Minibinder variants against a DUF1330 domain-containing protein

The target is a DUF1330 domain-containing protein from an Alphaproteobacteria bacterium.

Target sequence: METYIIFTREEPIQDEAAMQAYRAINASGPRTEGLEALAVYGEITGLEGETPDGAVVLKFPDRATALKWYYSPKYQEALAHRKRAANYRAFMIEGLSTGTGQAG

Starting binder: SKIYEFNLTDSPEAREEFLKFAKEQAKEQGYTLTPEEVEEYASLYDQLMKINQKGIDIKLEIEDDGEGRYIFIDENGNKLSFSEALKEISR

Every structure and binding outcome here is predicted from a model of the interface, not measured.

Variant 1. The starting binder, the first baseline, receives serine 81 to alanine and phenylalanine 82 to alanine. Ser81, in a loop, grazes target Glu77; Phe82, in helix 3, lies against target Ala24, Ile25 and Ser28 and has a backbone hydrogen bond to Glu77. The pair is expected to hurt greatly and is dropped. No reliable binding pose remains, probably because the ring's hydrophobic cover is lost, although the edits are not separated.

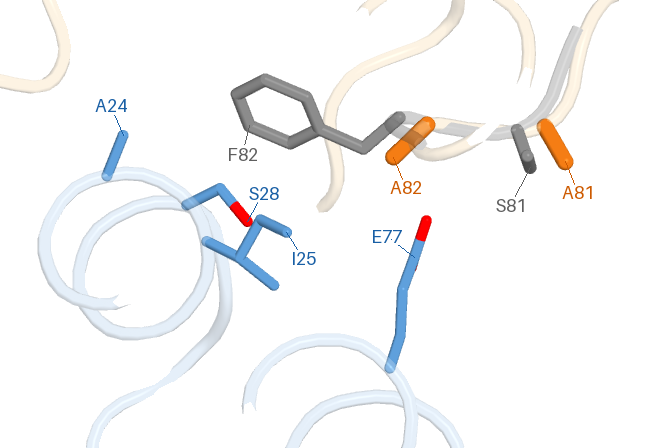
Phenylalanine 82 and serine 81 to alanine, laid onto the baseline pose by target Ala24, Ile25, Ser28 and Glu77, with old side chains gray, new ones orange and target residues blue. The close-ups each come from a single predicted structure, whose polar contacts are dashed; the text follows the consensus of the predictions, so the two can differ.

Variant 2. The edits are glutamate 36 to phenylalanine in helix 2 and glutamate 67 to glutamine in strand 3. The glutamates only brush target Val40 and Pro30, respectively. These edits are expected to help, and both enter the baseline. Phe36 rests on target Val40 and Tyr41, while Gln67 meets target Pro30 and hydrogen-bonds to the backbone of target Arg31. The gain could come from the added hydrophobic contact, the hydrogen bond or both.

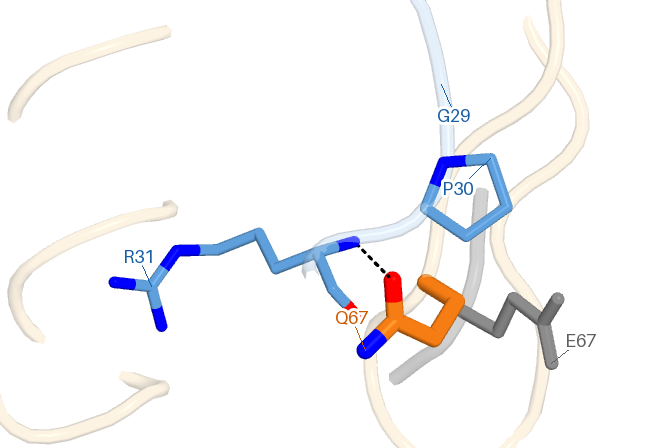
Glutamate 67 to glutamine, with target Gly29, Pro30 and Arg31.

Variant 3. Leucine 44 to tyrosine is combined with glutamine 67 to tryptophan. Leu44, in helix 2, sits against target Ala24, Ala27 and Ser28, and Gln67 contacts target Pro30 and Arg31. The combination is expected to hurt severely, so the baseline stands. The binder can no longer be placed with confidence. Tyrosine may be too bulky for the close approach to the target helix, and tryptophan removes glutamine's amide; either could be responsible.

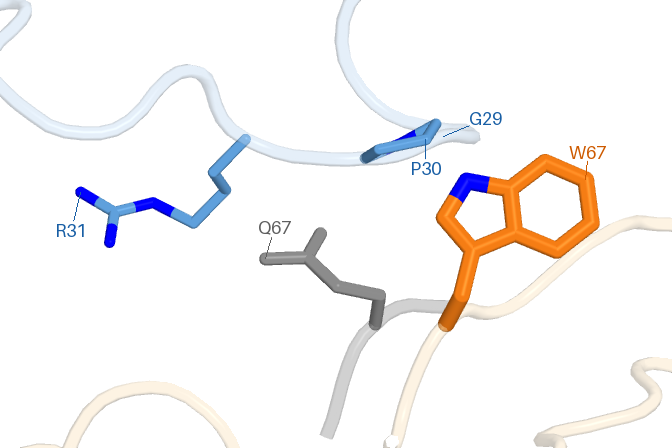
Glutamine 67 to tryptophan, laid onto the baseline pose by target Gly29, Pro30 and Arg31.

Variant 4. Strand 3 receives arginine 69 to leucine and tyrosine 70 to alanine. Arg69 skims target Ser28, and Tyr70 leans on it. Expected to hurt, the edits are discarded. Leu69 has no persistent target contact and Ala70 scarcely reaches Ser28, so lost ring contact is a plausible cause, though not an isolated one.

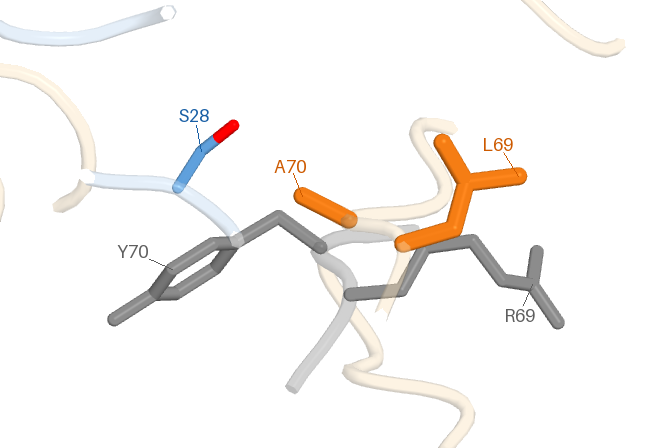
Tyrosine 70 to alanine and arginine 69 to leucine, with target Ser28.

Variant 5. Leucine 44 to lysine replaces the side chain on target Ala24, Ala27 and Ser28, and glutamine 67 to glutamate replaces the one on target Pro30 and Arg31. This is expected to hurt greatly, and neither edit is kept. No dependable pose emerges. Because the starting binder docks with Glu67, suspicion falls mainly on lysine, whose charge would face a largely nonpolar patch.

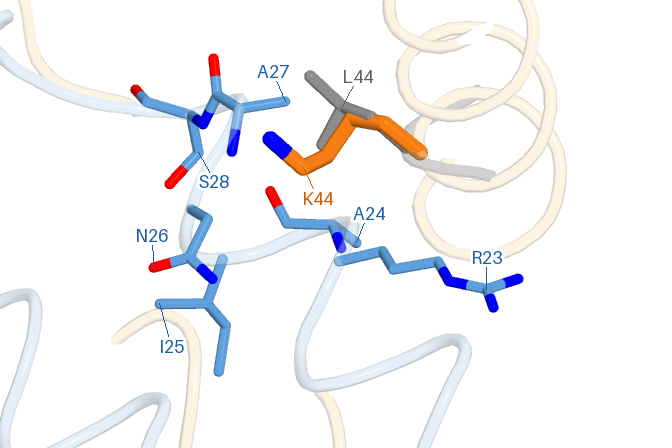
Leucine 44 to lysine, laid onto the baseline pose by target Arg23 through Ser28.

Variant 6. The single edit is leucine 86 to valine in helix 3, where leucine contacts target Ile25. It is expected to hurt considerably and is set aside. The binder's placement becomes uncertain, suggesting that this baseline relies on leucine's longer reach or its greater preference for a helix.

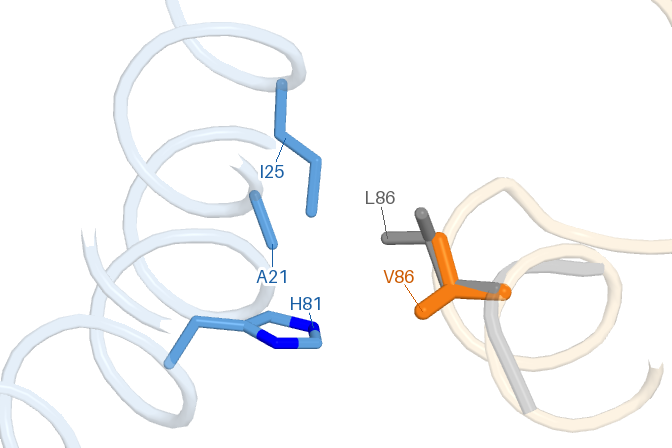
Leucine 86 to valine, laid onto the baseline pose by target Ala21, Ile25 and His81.

Variant 7. Threonine 9 to aspartate alters a loop residue with no persistent target contact. The edit is expected to hurt, leaving the baseline as it is. Asp9 also stays off the target, but the pose shifts: binder Ser43 loses a hydrogen bond to the backbone of target Gln20, and binder Gln67 loses its contact with target Pro30. The effect appears to be indirect.

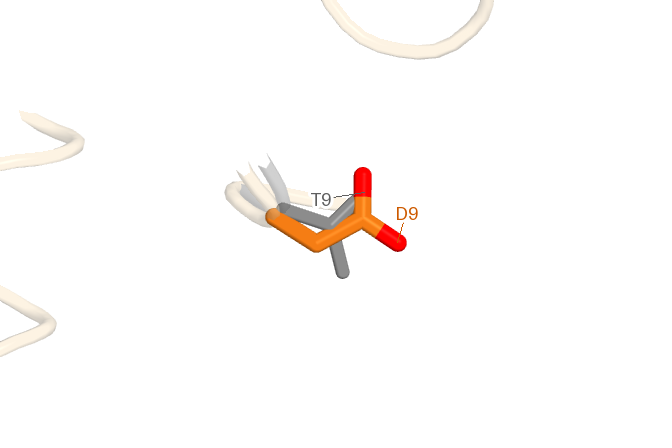
Threonine 9 to aspartate, with the old binder laid onto the new pose and no target residue near enough to draw.

Variant 8. Methionine 49 to arginine changes a helix 2 residue that does not consistently touch the target. It is expected to hurt and is not adopted. Arg49 finds no lasting target partner either, so the contacts do not explain the result.

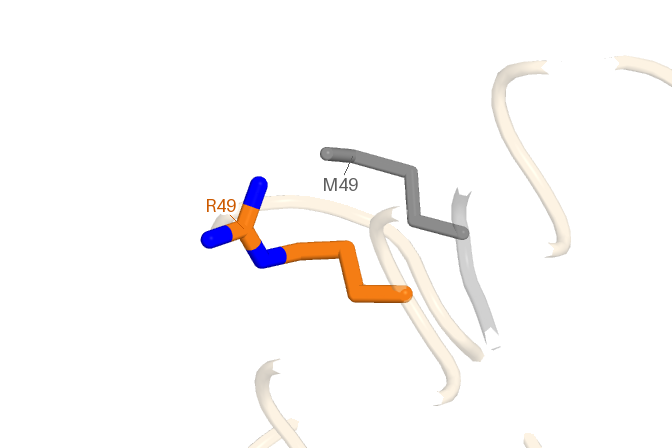
Methionine 49 to arginine, with no target residue near enough to draw.

Variant 9. Glycine 68 to lysine accompanies serine 83 to glutamine. Gly68, in strand 3, lightly touches target Ser28, Gly29 and Pro30. Ser83, in helix 3, sits against target Glu77, hydrogen-bonds to it through both backbone and side chain, and also bonds to target His81. Together the edits are expected to hurt badly, and both are dropped. No trustworthy pose is found. Glutamine may be too long for serine's short-range bonds, or lysine may crowd the target where glycine fits.

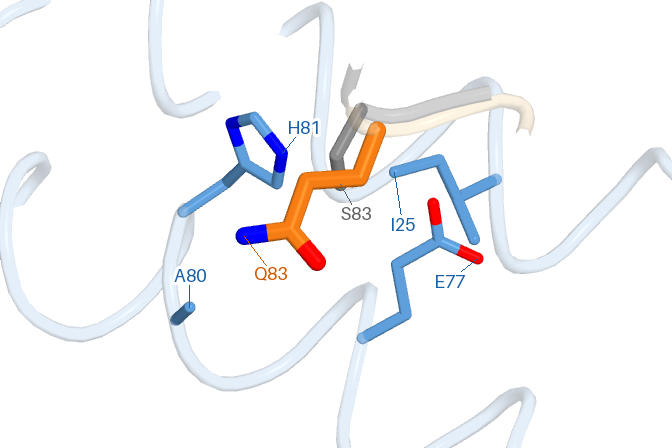
Serine 83 to glutamine, laid onto the baseline pose by target Ile25, Glu77, Ala80 and His81.

Variant 10. Leucine 44 to arginine is made alone, at the contact with target Ala24, Ala27 and Ser28. The edit is expected to hurt greatly and is rejected. The complex has no reliable pose, this time traceable to position 44. Taken with tyrosine and lysine, the result suggests that these small target residues suit a compact, nonpolar partner.

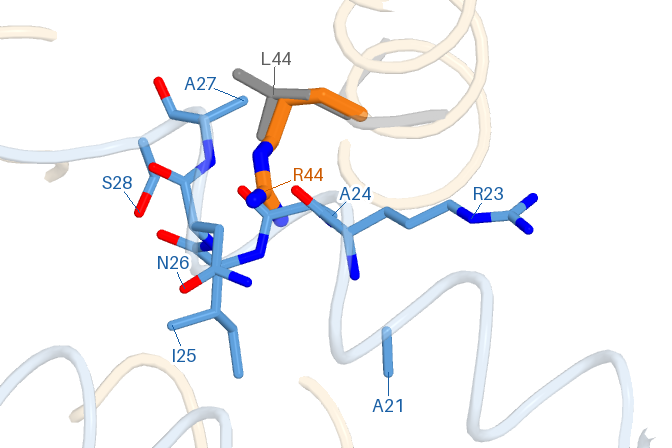
Leucine 44 to arginine, laid onto the baseline pose by target Ala21 and Arg23 through Ser28.

Variant 11. Tyrosine 41 to glutamine replaces a ring in binder helix 2 that rests on target Ala27. This edit is expected to help greatly and joins the baseline. Gln41 hydrogen-bonds to the backbone of Ala27, and binder Glu40 gains a salt bridge with target Arg23, although binder Ser43 loses its bond to target Gln20. The two new polar interactions probably outweigh what is given up.

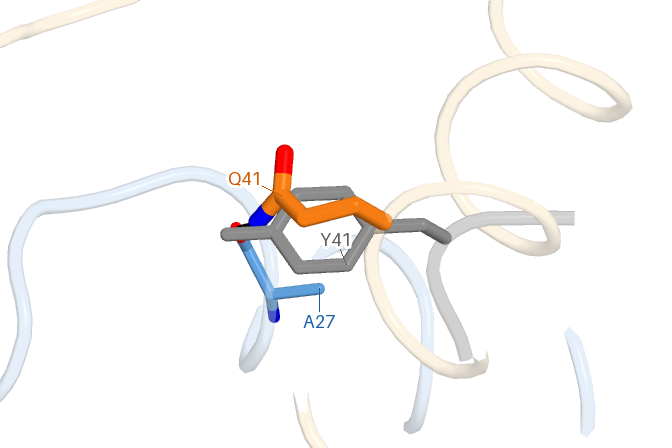
Tyrosine 41 to glutamine, with target Ala27.

Variant 12. Glutamine 41 to asparagine shortens, by one carbon, the side chain bonded to the backbone of target Ala27. The shortening is expected to hurt severely, so Gln41 stays. Asn41 hardly reaches Ala27, and a new hydrogen bond from binder Tyr31 to the backbone of target Arg31 does not compensate. The amide seems to need glutamine's length.

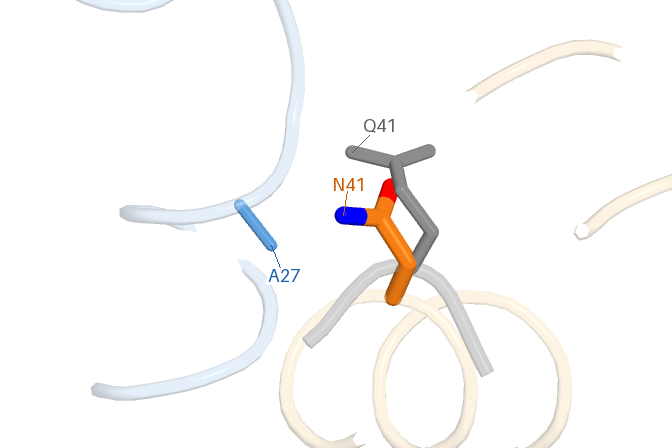
Glutamine 41 to asparagine, with target Ala27.

Variant 13. Methionine 49 to arginine and leucine 86 to valine are made together. Met49 has no persistent target contact, while Leu86 now touches target Ala21 and Ile25. The pair is expected to help and is carried forward. Arg49 stays off the target, Val86 keeps only Ala21, and binder Gln47 gains contact with target Gln20. Each edit alone is unfavorable on the earlier baseline, so the reversal may reflect their pairing or the presence of Gln41; the contacts do not settle which.

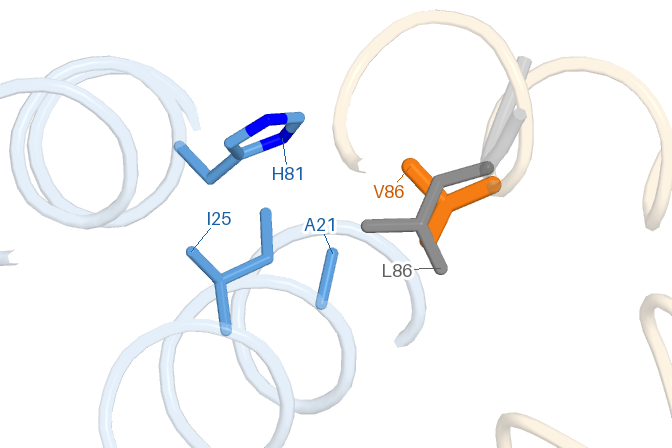
Leucine 86 to valine, with target Ala21, Ile25 and His81.

Variant 14. Tyrosine 31 to aspartate is paired with phenylalanine 82 to tyrosine. Binder Tyr31, in a loop, lies against target Arg31, and Phe82 covers target Ala24, Ile25 and Ser28. The edits are expected to hurt greatly, and the baseline is retained. No confident placement results. The added hydroxyl may be hard to accommodate at position 82, or Arg31 may need its aromatic neighbor.

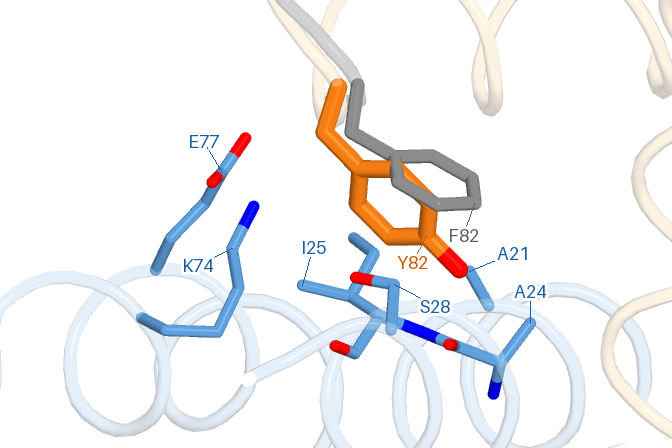
Phenylalanine 82 to tyrosine, laid onto the baseline pose by target Ala21, Ala24, Ile25, Ser28, Lys74 and Glu77.

Variant 15. Alanine 42 to serine adds a hydroxyl at a helix 2 position without a lasting target contact. It is expected to hurt substantially and is discarded. Ser42 remains off the target, but the salt bridge between binder Glu40 and target Arg23 disappears. Serine favors helices less than alanine does and may unsettle this segment.

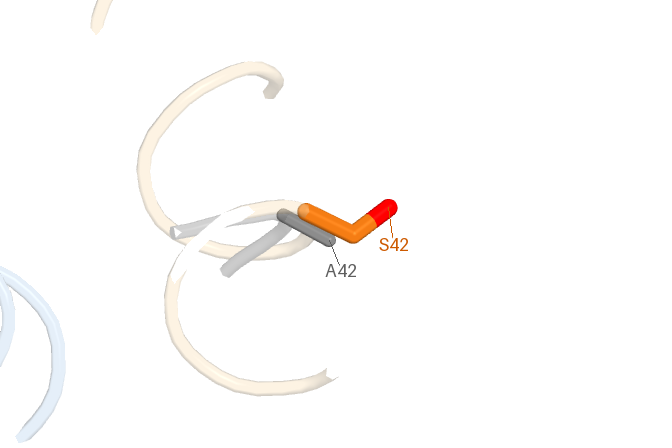
Alanine 42 to serine, with no target residue near enough to draw.

Variant 16. Serine 43 to tyrosine enlarges a helix 2 residue that contacts target Arg23. The edit is expected to hurt greatly and is not kept. Tyr43 touches target Gln20 as well as Arg23, so the contacts offer no clear explanation; touching more of the target does not ensure better predicted binding.

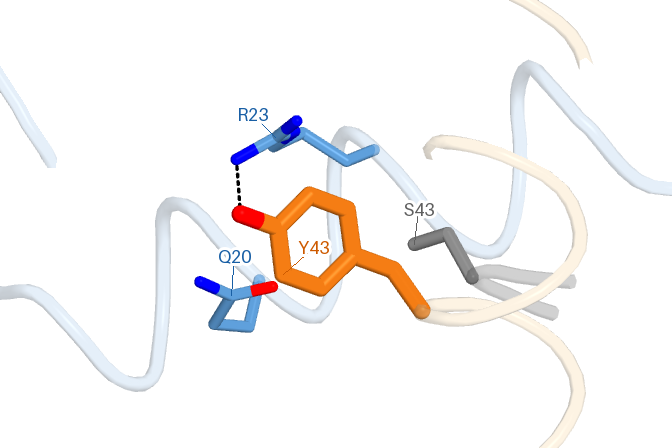
Serine 43 to tyrosine, with target Gln20 and Arg23.

The best design is variant 13, which has a confidently modeled interface and is predicted to bind far better than the start. It carries glutamate 36 to phenylalanine, tyrosine 41 to glutamine, methionine 49 to arginine, glutamate 67 to glutamine and leucine 86 to valine.

Final binder: SKIYEFNLTDSPEAREEFLKFAKEQAKEQGYTLTPFEVEEQASLYDQLRKINQKGIDIKLEIEDDGQGRYIFIDENGNKLSFSEAVKEISR

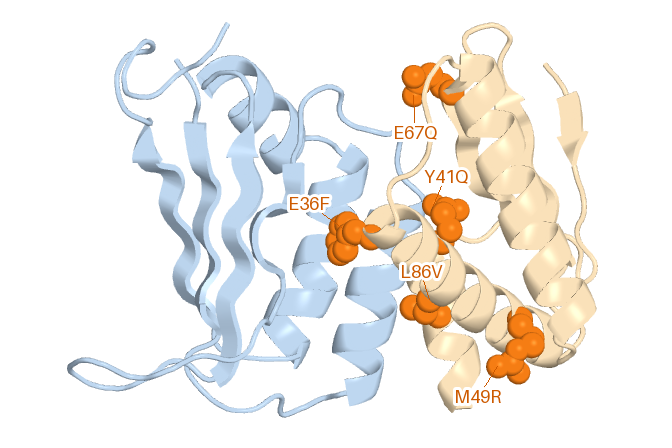
The final complex, with the target pale blue, the binder pale orange and side chains that differ from the start as orange spheres.

The predictions favor a binder that covers the target helix from Ala21 to Ser28 with closely fitting, mostly nonpolar side chains: leucine at binder position 44, phenylalanine at 82, tyrosine at 70 and, depending on the rest of the sequence, leucine or valine at 86. Binder Phe36 adds a hydrophobic contact with target Ala37 and Val40 in the final model. Its benefit is never separated from that of Gln67, which is no longer among the steady contacts.

Around this core, the predictions favor polar side chains of suitable length. Binder Gln41 reaches the backbone of target Ala27, binder Gln47 bonds to target Gln20, and the small binder Ser83 bonds to target Glu77 and His81. Binder Glu40 and Glu37 form salt bridges with target Arg23 and Arg31, respectively, with binder Ser43 and Tyr31 lying alongside those arginines.

The predictions disfavor charge or extra bulk at binder position 44, a shorter amide at 41 and tyrosine at 43. Replacing Tyr31, Gly68, Tyr70, Phe82 or Ser83 also looks risky, though that evidence comes from paired edits. Positions without target contact need care too, as aspartate at 9 and serine at 42 are both expected to hurt.